Side-chain choices for a minibinder against a maltokinase cap domain protein

A protein surface that mixes exposed nonpolar side chains with acidic ones poses an awkward chemical problem: a binder has to cover the greasy parts without leaving charges buried and unpaired. The site here, on a maltokinase N-terminal cap domain-containing protein from Corynebacterium, was such a surface.

Target sequence: MMAGMDKLFSACGFDFLDTEELVADLPAERTLWDAPAFDQVRYYADPSGIAVTAMEYEGEWTVLPSFRSGEDVEATLYRAMPFIGILEMEDFRWAVLSDAPFTLPTGNPVGGEKLRGRVRPAVVALDYELTEPAEFSLRSPATERFYQNYKPSLLNPQVELAGTVNNVEKKTNEFGGGEFWVCEIDGLPLIVDAPVEAGQGIRAHGIALCATEYWD

The starting design was a helical minibinder of 63 residues: MSVKELVKQYLIDNGLEDMLPEKKLERFMAKLFIKIKKLFVEKGIDWTDASIKVYEKFGSKDD

A model of the two together, with the target as the first chain:
């Protein structure tokens, strides 16, 4: 596989060569210098609705996206790992890549095992195919396996999503330079890297995202 | 039982209990996350497989 390609970010409209070059040009709105698990954390919210969280650990940078556009919902987010949570809504739960830096000493009470509040869930498609119109389905096989075996190595924010596209919005990522499309499927945004049309069915394997109130 | 407690028990079971002080545990979990994401993004390895690989490496790094 091609080294250095970031499929998660390319689907969100980023055209960059590597993580350190992205971070060097990042117009960070906020920087946390005393993050307990990281040497620093930087945050940028793009007008497209994509946000970038960049974290430095022992001289190396890692980045992750979030999506802040769309309707927020009341939910519970359980802390799992730095930037990994388990989102719980009614009887359903799945691991998400969150924008909350759960272990930071700043004003958000990250020290608790769970956060209650408004969140904005989304999915970034890593792979997808267009299908016949279908009923909404969201599954997190990794989360299901984690709760069967309680092995931390099984928990991750991969999900399988299927449904019918209700609405499509094309977005331009101002910082990233590229375009992406937001498909609304039963109220859940699915980010894809090519145009799709309302009324089409879709099946996607992706990364579940969750924007929180932490950066508000 | 929280995921944090499950990770603590995993460390104990694998002889890594010196990572149990809260600050060390948080830093260790951040290291795991970063390595897993790096394998996932840069090597195209499925996240589940990447996670298993990283956990096996740390469980056996004294070998």
């Amino acid at each position: 596989m091609m080294a250095g390609m970031d499929k998660l970010f390319s689907a969100c409209g980023f055209d960059f060569l590597d993580t350190e070059e992205l971070v060097a040009d990042l117009p960070a709105e906020r920087t946390l210098w005393d993050a307990p698990a990281f040497d620093q954390v930087r945050y940028y919210a793009d007008p497209s609705g994509i946000a970038v969280t960049a974290m430095e650990y022992e001289g190396e940078w890692t980045v992750l996206p979030s999506f802040r556009s769309g309707e927020d919902v009341e939910a519970t987010l359980y802390r799992a790992m730095p930037f990994i949570g388990i989102l719980e809504m009614e009887d359903f739960r799945w691991a998400v890549l969150s924008d909350a830096p759960f272990t930071l000493p700043t004003g958000n009470p990250v020290g608790g095992e769970k956060l209650r509040g408004r969140v904005r869930p989304a999915v970034v498609a890593l792979d997808y195919e267009l299908t016949e119109p279908a009923e909404f389905s969201l599954r997190s096989p990794a989360t299901e396996r984690f709760y069967q075996n309680y092995k931390p190595s099984l928990l991750n924010p991969q999900v399988e999503l299927a449904g019918t596209v209700n609405n499509v919005e094309k977005k331009t990522n101002e910082f990233g330079g590229g375009e992406f499309w937001v498909c609304e499927i039963d109220g859940l945004p699915l980010i894809v890297d090519a145009p799709v049309e309302a009324g089409q069915g879709i099946r996607a394997h992706g990364i579940a995202l969750c924007a929180t109130e932490y950066w508000d | 039982m929280s995921v944090k407690e499950l990770v603590k028990q995993y460390l104990i079971d694998n002889g890594l209990e010196d990572m149990l002080p809260e600050k060390k545990l948080e830093r260790f979990m951040a290291k795991l996350f970063i390595k897993i994401k790096k394998l996932f993004v840069e090597k195209g390895i499925d996240w589940t497989d990447a996670s298993i690989k990283v956990y096996e490496k740390f469980g056996s790094k004294d070998d």

All structures and binding outcomes described here came from computation, and none was measured. Each variant was compared with the parent sequence, meaning the best design up to that point.

1. Carrying K37W, the binder was predicted to bind better than the starting design. The lysine, in binder helix 2, had formed a salt bridge with target D6, rested on target T62 and L64, and hydrogen-bonded to the backbone of target V63. Tryptophan gave up the salt bridge, kept the rest, and also reached target L8, F9, P65 and L97. Covering this nonpolar patch was probably worth more than the charge pair. W37 was carried forward.

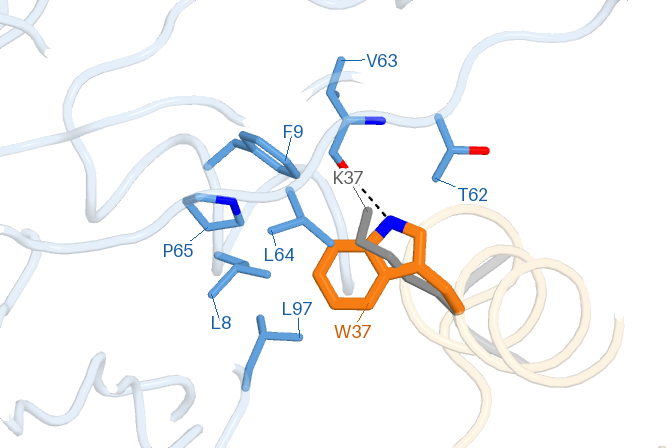
K37W beside target L8, F9, T62 and L64, with the old side chain in gray, the new one in orange and target residues in blue. The close-ups each come from a single predicted structure, whose polar contacts are dashed; the description keeps to bonds found in a majority of the models.

2. Edited by R27E, the binder was expected to bind far less strongly. The helix 2 arginine had paired with target D39 and lain against target Y57, with a backbone hydrogen bond to that tyrosine. Glutamate only grazed it, the binder shifted, and binder A30 lost its hold on target A37, F38 and Y57. Putting a negative charge near an aspartate likely turned attraction into repulsion, so R27 stayed.

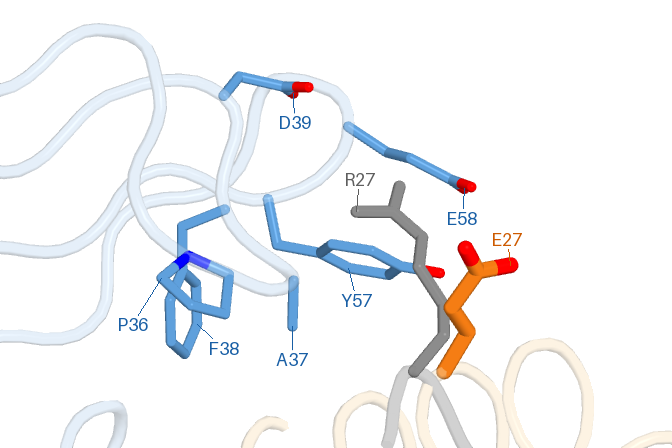
R27E with target A37, F38, D39, Y57 and E58.

3. With W47I and S51F together, the modelled binder held the target far less firmly. In helix 3 of the parent sequence, W47 had nestled against target I84, N156, P157, Q158 and I207, while S51 hydrogen-bonded to the backbone of target S153. The variant could not be placed reliably, leaving no new contacts to interpret. Removing the broad indole or crowding the serine's site could each have contributed. Neither replacement was kept.

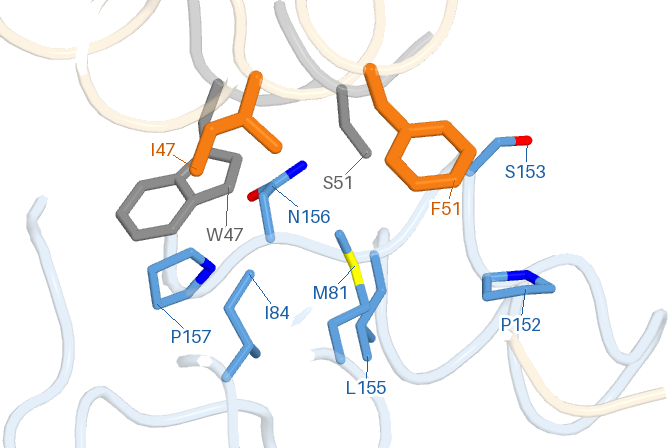
W47I and S51F with target I84, P152, S153, N156 and P157.

4. In terms of predicted binding, M19L with K57E was an improvement over the parent sequence. Binder position 19 lay in a loop and position 57 in helix 3, and neither touched the target consistently before or after. The contacts did not explain the gain, and neither replacement could be credited alone. Both were carried forward.

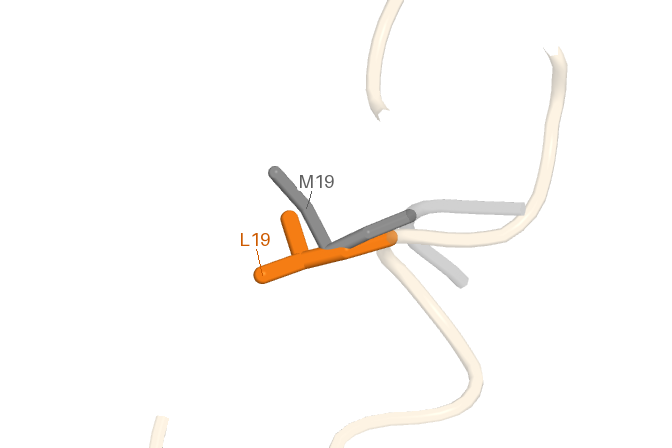
M19L in its binder loop, with no target residue near enough to be drawn.

5. Introducing D46Q lowered computed binding. Both aspartate and glutamine, in the binder loop before helix 3, only brushed target Q158. The neighbouring binder residue W47, however, lost contact with target Q158 and I207. Aspartate often stabilizes the start of a helix, so it may have helped to position the tryptophan. D46 was retained.

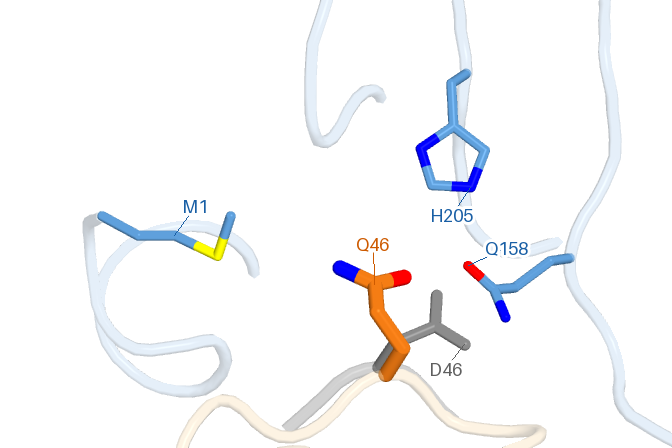
D46Q near target M1, Q158 and H205.

6. Carrying the reversion W37K, the binder was impaired in predicted binding. Lysine recovered its salt bridge with target D6 but no longer reached target L8, F9, P65 or L97. This repeated the first comparison, now with binder L19 and E57 present, and again suggested that the pocket suited a ring better than a charged chain. The parent sequence kept W37.

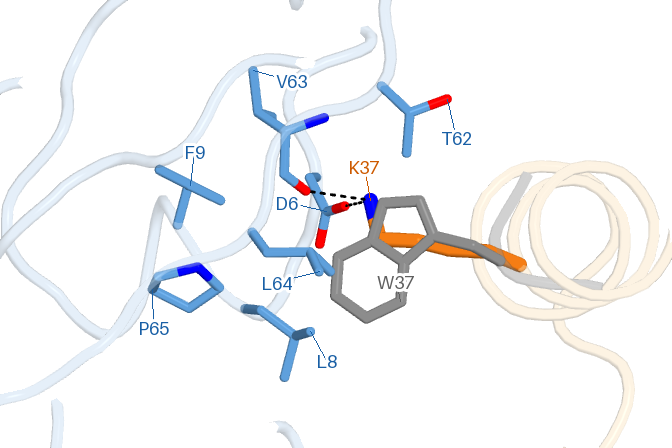
W37K among target D6, L8, F9, T62 and L64.

7. When edited by I34M and V41Y, both in helix 2, the binder was predicted to bind much less strongly. Methionine kept the isoleucine's contacts with target F38 and Y57 and added target T62 and F83. Valine had touched target F9, whereas tyrosine also reached target M5, T19 and V63, forming hydrogen bonds with them. Yet the binder shifted, and its V3 and L6 came away from target F146, with V3 also leaving target A80. The longer side chains may have gained local contacts at the expense of the overall fit, though their effects were not separated. Both were dropped.

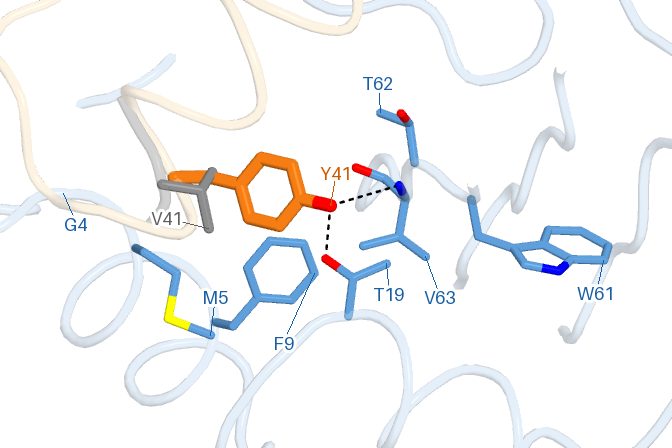
V41Y with target M5, F9, T19 and V63.

8. With W47V alone, the binder held the target far less firmly in the prediction. Valine retained contact with target N156 but lost the tryptophan's reach to target I84, P157, Q158 and I207. Distant contacts suffered too, including binder L6 against target Y150. A small branched side chain apparently could not span this surface, which suggested that losing tryptophan had also mattered in variant 3. W47 stayed.

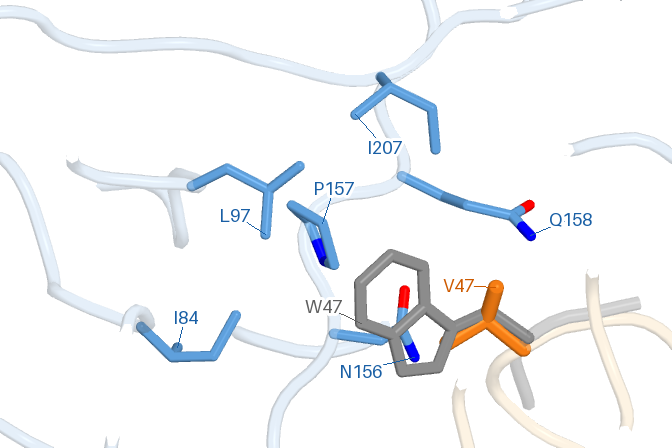
W47V facing target I84, N156, P157, Q158 and I207.

9. For computed binding, V3I with F33A was a step backward. In helix 2, F33 had lain among target L64, F83, I84 and L97, whereas alanine touched only target P82 and F83. In helix 1, isoleucine kept the valine's contact with target A80 but exchanged target F146 for M81. Emptying the phenylalanine's pocket was a plausible cost, but this pair could not show how the loss was divided. Neither replacement was kept.

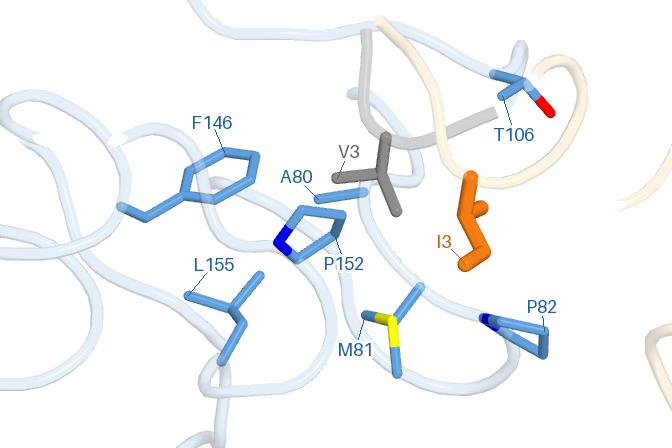
V3I with target A80, M81, P82 and F146.

10. Introducing M29D reduced predicted binding. The helix 2 methionine had leaned on target M81 and P82, while aspartate touched only the proline, and binder L6 lost contact with target P152. A short carboxylate was probably a poor match for these nonpolar neighbours, which offered little in exchange for the water it would have to shed. M29 was retained.

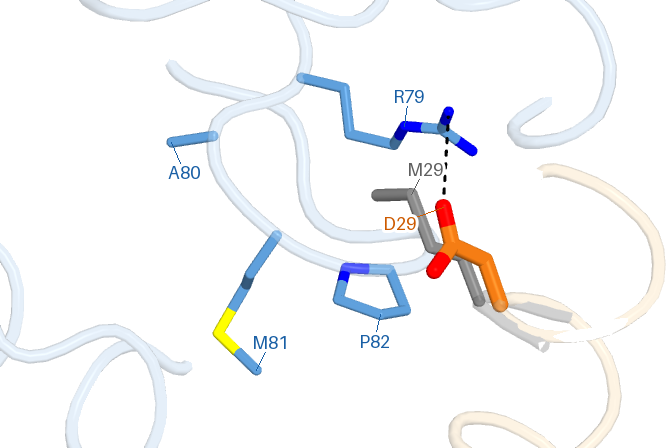
M29D beside target R79, A80, M81 and P82.

11. Carrying W37F, the binder was improved in modelled binding. Phenylalanine kept contact with target L8, T62 and L64 but gave up target F9, P65 and L97, along with the hydrogen bond to target V63. Nearby, binder F33 gained target M55, and binder K38 gained target T62. The smaller ring may have covered enough of the pocket while letting its neighbours settle more closely. F37 was carried forward.

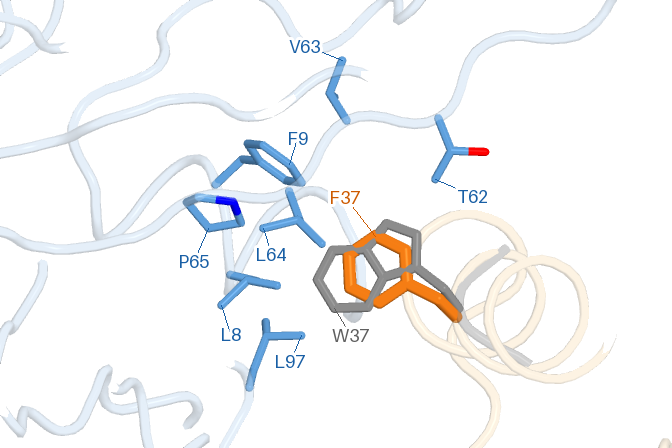
W37F among target L8, F9, T62, V63 and L64.

12. Edited by I34V, the binder was expected to bind about as strongly as the parent sequence. Isoleucine had touched target F38, M55 and Y57, and the shorter valine reached only M55. Binder K38 also lost its salt bridge with target E60 and its contact with target T62. These interactions seemed dispensable in this setting, but with no clear gain, I34 stayed.

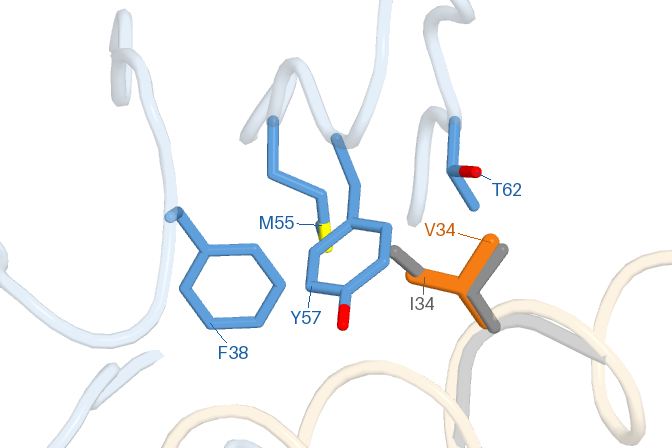
I34V with target F38, M55, Y57 and T62.

13. With V3I by itself, the modelled binder held the target less firmly. Both side chains touched target A80 and F146, and the only contact lost was between binder S51 and target S153, so the contacts offered little explanation. The result did caution against blaming variant 9 entirely on F33A. V3 was retained.

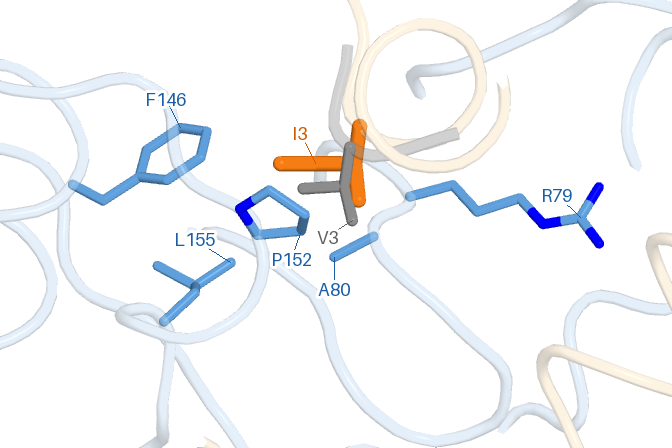
V3I near target R79, A80, F146 and P152.

14. In terms of predicted binding, V3A with V41L was a step back from the parent sequence. Alanine still touched target A80 and F146. Leucine kept the valine's contacts with target M5 and F9 and added target L8, but the backbone hydrogen bond to target M5 disappeared. That loss, or thinner packing by alanine, could have been responsible. Both valines stayed.

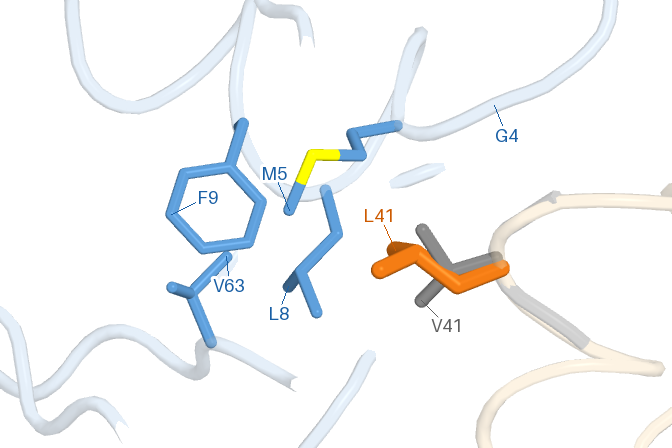
V41L beside target G4, M5, L8 and F9.

15. Introducing K23I left computed binding essentially intact. The lysine, early in helix 2, had no lasting contact with the target, and isoleucine merely skimmed target P36. The position was probably too peripheral for extra nonpolar surface to help, and K23 was kept.

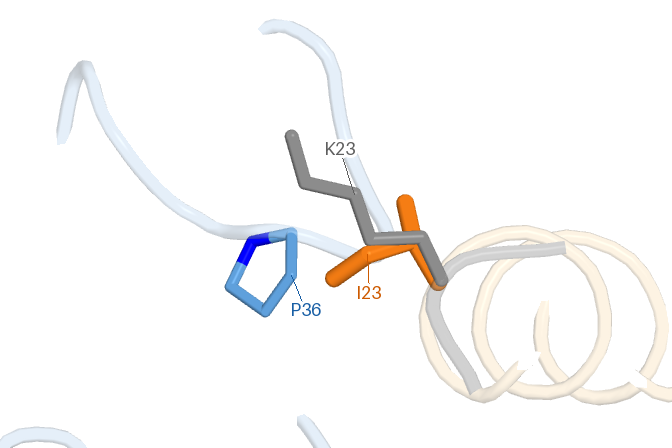
K23I next to target P36.

16. Carrying F37Y, the binder was about unchanged in predicted binding. Tyrosine preserved the contacts with target L8, T62 and L64, and also touched target V63 and hydrogen-bonded to its backbone. The new bond may only have repaid the cost of taking the hydroxyl out of water. Lysine and tryptophan had bonded to the same backbone, so this interaction did not appear decisive. F37 remained.

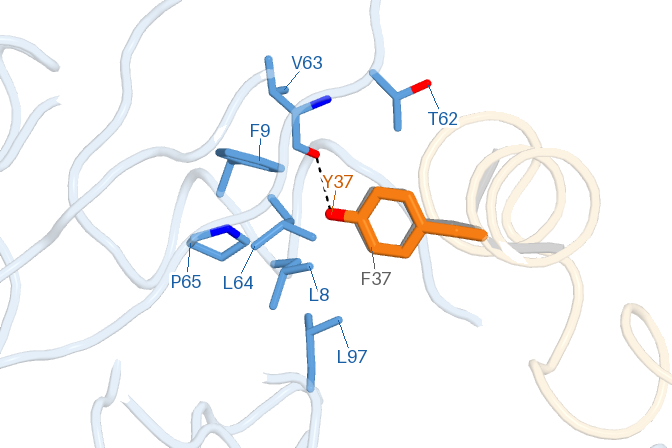
F37Y among target L8, T62, V63 and L64.

The best design overall was variant 11, which differed from the start by M19L, K37F and K57E. It was predicted to bind far better than the starting design, and its interface was modelled with confidence.

Final sequence: MSVKELVKQYLIDNGLEDLLPEKKLERFMAKLFIKIFKLFVEKGIDWTDASIKVYEEFGSKDD

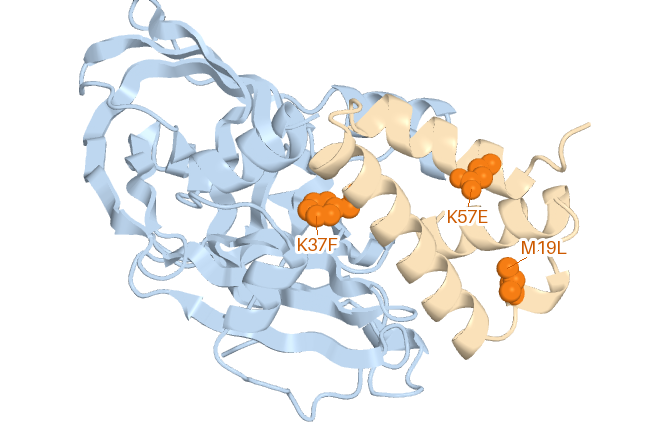
The final complex, with the target in pale blue, the binder in pale orange and the side chains changed by M19L, K37F and K57E as orange spheres.

Taken together, the predictions favored well-fitted aromatic side chains at two binder positions. Position 37 did best with phenylalanine or tyrosine against target L8, T62 and L64, followed by tryptophan and then lysine. Position 47 called for the broad ring of tryptophan across target I84, N156 to Q158 and I207, with aspartate preferred to glutamine just before it. Along helix 2, the models also favored arginine at 27, opposite target D39, and nonpolar methionine at 29, against target M81. Binder F33 filled a hydrophobic pocket, although it was never tested alone. Valine was the best residue tried at 3 and 41, with the evidence at 41 coming only from paired replacements, while 23 tolerated isoleucine and 34 tolerated valine. L19 and E57 helped as a pair for reasons the contacts did not reveal.

The predictions argued against acidic residues at binder positions 27 and 29, a small side chain at 47, and enlarging 34 and 41 together. Extra contacts at one position were no guarantee of better predicted binding, particularly when the rest of the binder moved to accommodate them.